The target is a phosphopantetheine-binding protein from Actinomycetes, or possibly one domain of it. The binder is a nanobody, and its site is a largely helical surface with adjoining loops.

Target sequence: MDDAVLEKVIRRHLKNLPEDQELAPEASLKELGLDSMKAVELLFDLEDELGIALPDNAMTRETFATPASLKQVLLDAAAVS

Starting nanobody: QVQLQESGGGLVQTGGSLRLSCKASGRDLNNTVIAWSRQAPGKQREFVASIKWSDGTTYYSGSVKGRFTVSRDNAKETVYLQMNDLKPEDSAVYYCAAWVFDDDDPSNRIYVYWGRGTQVTVSS

Every structure and binding outcome here is a computed prediction, and none comes from an assay. Residues are numbered sequentially along each chain, without an antibody scheme. Each design mutates the reference, meaning the best design so far, and is compared with it.

## Design 1: positions 33, 59 and 99

Do the nanobody mutations valine 33 to isoleucine, tyrosine 59 to arginine and tryptophan 99 to phenylalanine improve predicted binding?

Result: Yes, and this becomes the reference. Ile33 in CDR1 and Phe99 in CDR3 keep their predecessors' hydrophobic contacts, and both add the target's Phe44. In CDR2, Tyr59 only grazes target Glu41, whereas Arg59 forms salt bridges with target Glu41 and Asp45. Packing and charge pairing may both contribute.

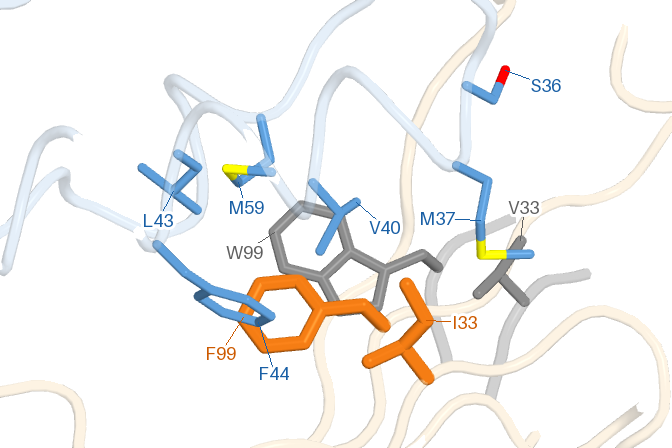
Tryptophan 99 to phenylalanine and valine 33 to isoleucine near target Met37, Val40, Phe44 and Met59, with old side chains gray, new ones orange and target residues blue. These views use one predicted model apiece and draw its polar contacts as dashes; some don't hold up in repeat predictions, and the text doesn't count them.

## Design 2: positions 52 and 108

Do lysine 52 to phenylalanine and asparagine 108 to glycine make the nanobody bind better?

Result: Yes, predicted binding goes up, and both carry forward. Phe52 in CDR2 replaces a charged neighbour of target Met37 with a hydrophobic one. Gly108 gives up a backbone hydrogen bond to target Arg61, but elsewhere in CDR3, Pro106 gains one and Asp103 bonds to target Ser36. Glycine may let the loop resettle, though this design cannot separate the two mutations.

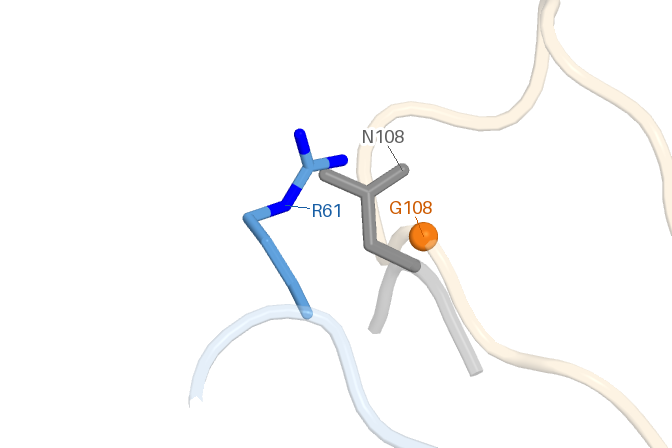
Asparagine 108 to glycine beside target Arg61.

## Design 3: positions 35, 107 and 108

If built, would a variant with alanine 35 to proline, serine 107 to arginine and glycine 108 to proline beat the reference?

Result: Probably not; it is predicted to fall far short. Pro35 rests on target Phe44 as alanine does, Pro108 lies against target Arg61, and Arg107 finds no stable partner. The contacts explain little, but prolines may strain the backbone, and Arg107 brings positive charge near Arg61.

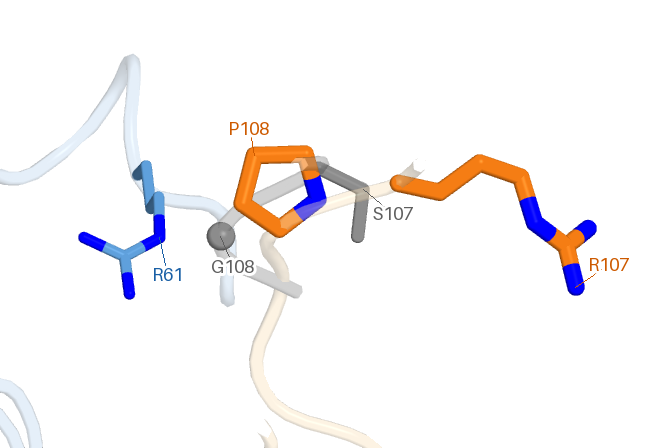
Glycine 108 to proline and serine 107 to arginine near target Arg61.

## Design 4: position 33

Does returning isoleucine 33 to valine improve predicted binding?

Result: No, it makes it worse. Valine still touches target Val40 and Phe44 but loses Met37. Isoleucine's extra carbon probably helps it fill this hydrophobic patch.

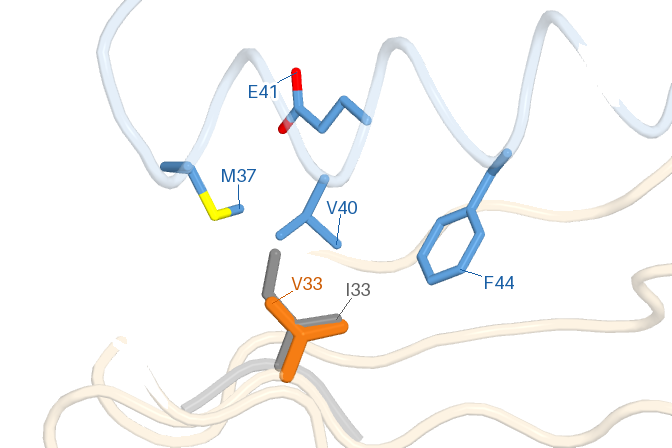
Isoleucine 33 to valine near target Met37, Val40 and Phe44.

## Design 5: position 112

Does valine 112 to lysine make the nanobody bind better?

Result: No, it is predicted to bind worse. This CDR3 position keeps its contacts with target Asp56 and Met59 and adds a salt bridge to Asp56. Meanwhile, the nanobody's Phe99 loses target Leu43, and its Asp103 loses a bond to the target's Ser36 backbone. A new charge pair does not guarantee a gain.

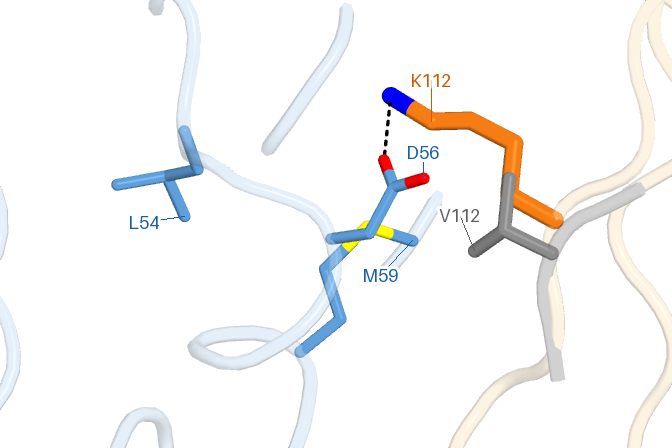
Valine 112 to lysine near target Leu54, Asp56 and Met59.

## Design 6: position 107

Would a serine 107 to lysine variant outperform the reference?

Result: Probably not; it falls short in the prediction. Both residues merely brush target Arg61, but the nanobody's Asp103 loses its hydrogen bonds to target Ser36. A positive charge near Arg61 may unsettle the loop.

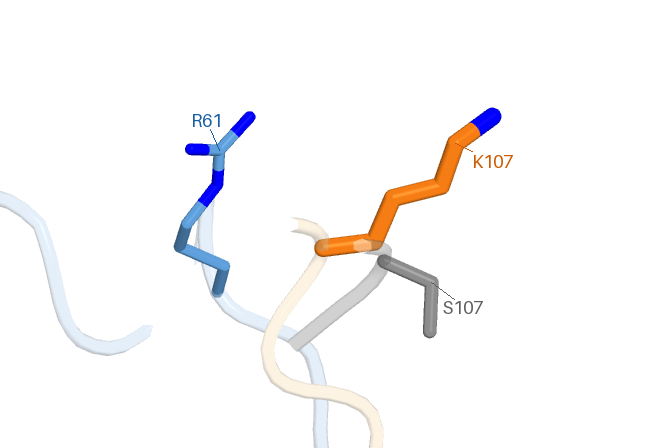
Serine 107 to lysine beside target Arg61.

## Design 7: positions 33, 52 and 107

Do isoleucine 33 to valine, phenylalanine 52 to lysine and serine 107 to threonine improve predicted binding?

Result: No, they make it worse. All three positions keep their target partners, so the contacts say little. Val33 is already unfavorable alone, and Lys52 may suit target Met37 less well than a ring does. Threonine's share is unknown.

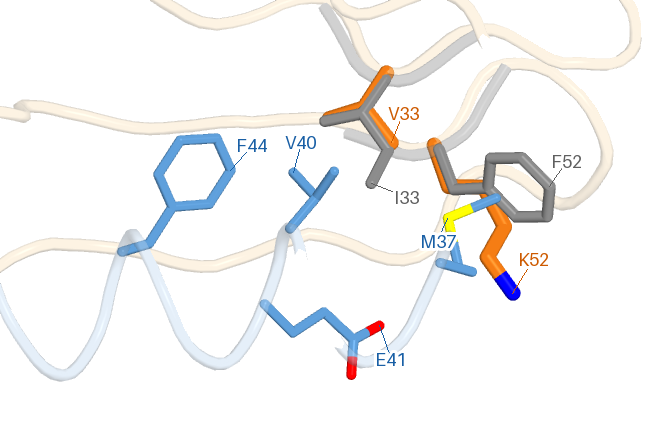
Isoleucine 33 to valine and phenylalanine 52 to lysine near target Met37, Val40 and Phe44.

## Design 8: positions 52, 59 and 112

Does the nanobody bind better with phenylalanine 52 to lysine, arginine 59 to tyrosine and valine 112 to proline?

Result: No, it is predicted to bind far worse. Tyr59 touches target Glu41 but cannot form arginine's salt bridges, Pro112 loses target Met59, and Lys52 returns a charge to the side of target Met37. Any of these could contribute.

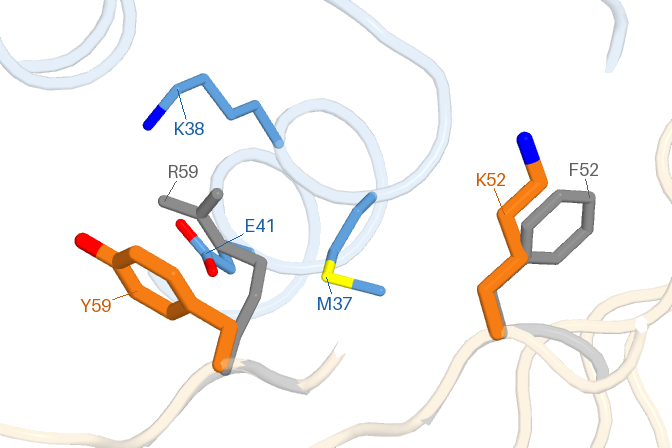
Arginine 59 to tyrosine and phenylalanine 52 to lysine near target Met37 and Glu41, with the old binder laid onto the new pose.

## Design 9: positions 52, 59 and 111

Would phenylalanine 52 to lysine, arginine 59 to tyrosine and tyrosine 111 to proline together beat the reference?

Result: Probably not; predicted binding is weaker. The salt bridges to target Glu41 and Asp45 again disappear, while Lys52 still touches target Met37. Position 111 in CDR3 has no lasting target contact with either residue. The loop trades backbone bonds to target Arg61, apparently without making up the loss.

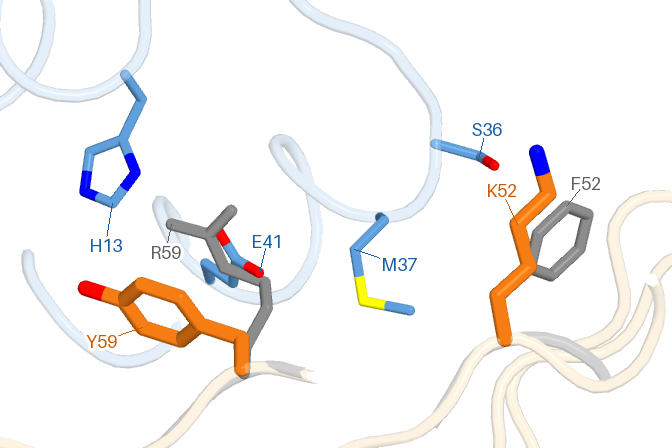
Arginine 59 to tyrosine and phenylalanine 52 to lysine near target Met37 and Glu41, with the old binder superimposed on the new pose.

## Design 10: position 103

Does aspartate 103 to tyrosine improve predicted binding?

Result: No, it makes it far worse. Although Asp103 sits near the like-charged target Asp35, it hydrogen bonds to target Ser36. Tyrosine makes no stable contact, and the nanobody's Ile110 also loses its backbone bond to target Met59. The small aspartate may help position the whole loop.

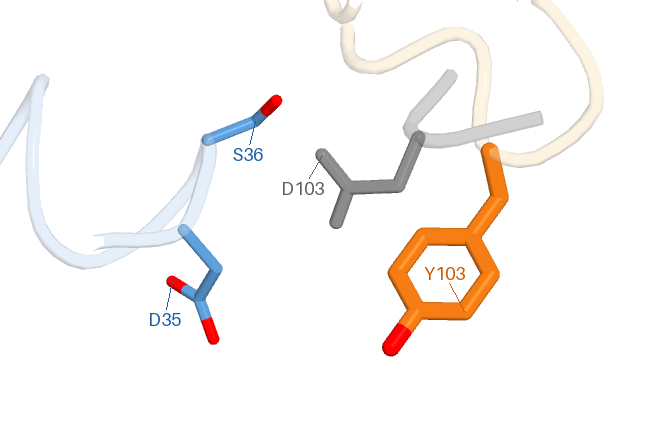
Aspartate 103 to tyrosine near target Asp35 and Ser36.

## Design 11: position 99

Does phenylalanine 99 to leucine make the nanobody bind better?

Result: No, predicted binding drops. Leucine keeps target Val40 and Phe44 but no longer reaches Leu43 or Met59. It is probably too small to cover the patch as the ring does.

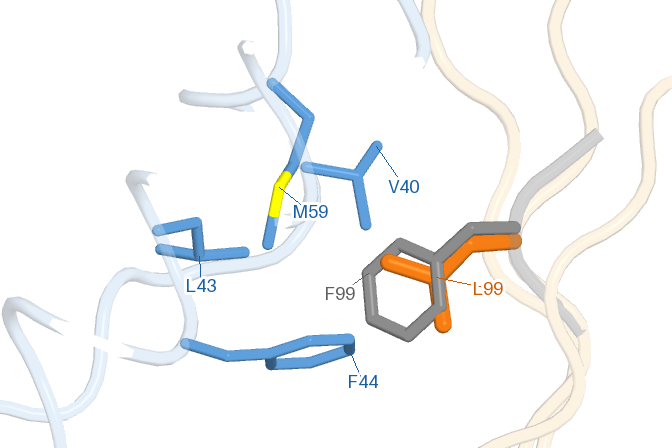
Phenylalanine 99 to leucine among target Val40, Leu43, Phe44 and Met59.

## Design 12: positions 31 and 59

If built, would a variant with asparagine 31 to aspartate and arginine 59 to tyrosine beat the reference?

Result: Probably not; it is predicted to fall well behind. Position 31 in CDR1 has no settled target contact either way, while Tyr59 forfeits the salt bridges and only skims target Asp45. That loss is the likelier cause, though added negative charge may also hurt against this acidic surface.

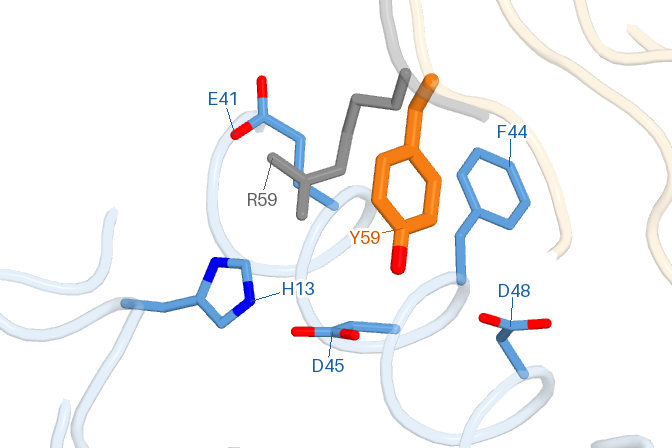
Arginine 59 to tyrosine near target Glu41 and Asp45.

## Design 13: position 112

Does valine 112 to arginine improve predicted binding?

Result: Yes, and this becomes the reference. Like lysine, arginine pairs with target Asp56 and keeps Met59, but it also hydrogen bonds to the target's Leu54 backbone. Its broad, branched tip may therefore matter more than charge alone. The nanobody's framework residues Gln44 and Phe47 gain hydrogen bonds to target Glu47 and Asp48, respectively, and its Ser107 gains a backbone bond to target Arg61. Some contacts with target Leu43, Phe44 and Ser36 are lost.

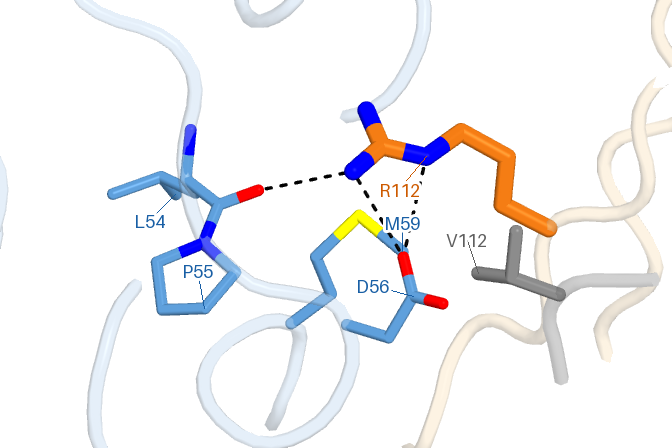
Valine 112 to arginine near target Leu54, Asp56 and Met59.

## Design 14: positions 101 and 103

Do phenylalanine 101 to tryptophan and aspartate 103 to glutamate make the nanobody bind better?

Result: No, predicted binding stays about the same, so neither is kept. Trp101 in CDR3 adds target Val40 to its contacts with Ser36 and Met37. Glu103 loses aspartate's now light touch on target Ser36, and the new framework bonds vanish. Gains and losses seem to cancel.

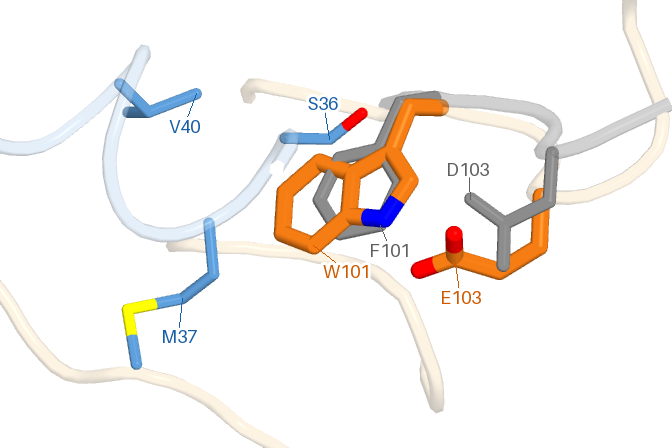
Phenylalanine 101 to tryptophan and aspartate 103 to glutamate near target Ser36, Met37 and Val40.

## Design 15: position 103

Would aspartate 103 to glutamate alone beat the reference?

Result: Probably not; the prediction is worse. Glutamate again has no stable partner, although the nanobody's Arg112 gains a salt bridge to target Glu47. With tyrosine also unfavorable, size seems to matter here as well as charge. The comparison suggests that Trp101 offsets this cost in design 14.

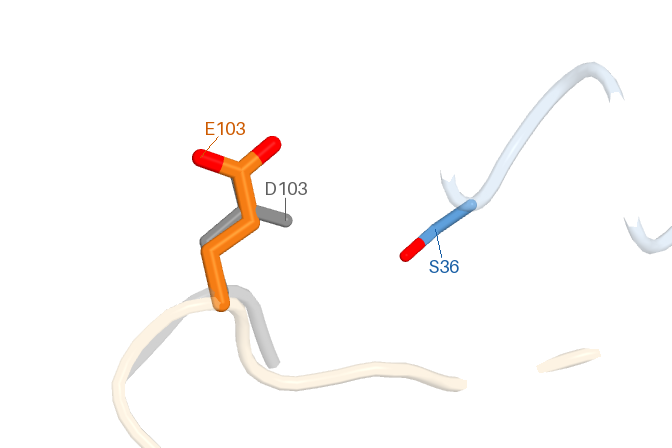
Aspartate 103 to glutamate near target Ser36.

## Design 16: position 52

Does phenylalanine 52 to lysine alone improve predicted binding?

Result: No, it makes it far worse. Both residues touch target Met37, but the framework bonds to target Glu47 and Asp48 are lost, despite some added packing on target Val40 and Phe44. A hydrophobic ring probably suits methionine better than a charged chain does.

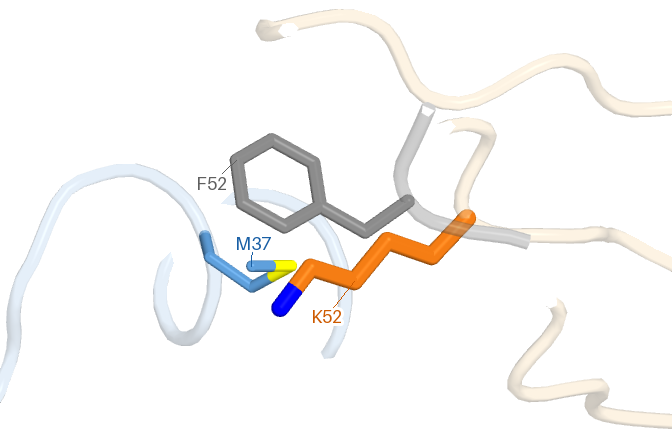
Phenylalanine 52 to lysine beside target Met37.

## The overall best design

Design 13 is the best, with a confidently modelled interface and far better predicted binding than the start. It carries Ile33, Phe52, Arg59, Phe99, Gly108 and Arg112.

Final sequence: QVQLQESGGGLVQTGGSLRLSCKASGRDLNNTIIAWSRQAPGKQREFVASIFWSDGTTRYSGSVKGRFTVSRDNAKETVYLQMNDLKPEDSAVYYCAAFVFDDDDPSGRIYRYWGRGTQVTVSS

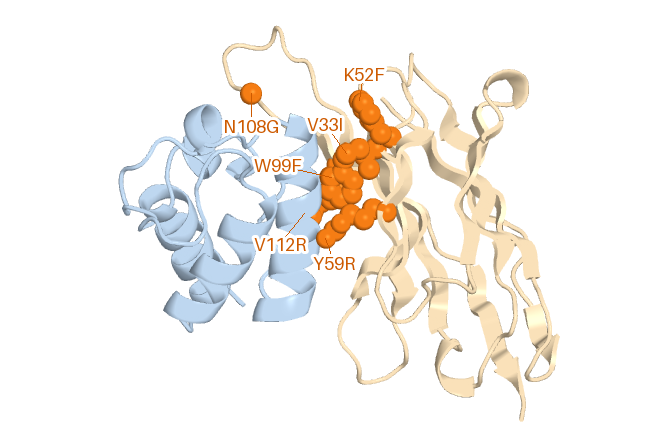
The whole final complex, with the target pale blue, the binder pale orange and side chains that differ from the start as orange spheres.

The predictions favor hydrophobic cover over the target's Met37, Val40 and Phe44, supplied by the nanobody's Ile33, Phe52 and Phe99 with help from Phe47 and Phe101. They favor arginines facing the target's acids: nanobody Arg59 near Glu41 and Asp45, and nanobody Arg112 at Asp56, where it also reaches the Leu54 backbone. The favored CDR3 keeps the short Asp103, Ser107 and Gly108, and makes backbone bonds to target Met59 and Arg61.

On the nanobody, the predictions disfavor smaller side chains at 33 and 99, longer or bulkier ones at 103, and lysine at 52, 107 or 112. Designs that add prolines or give up Arg59 also fare worse, though these changes appear only in combination with others.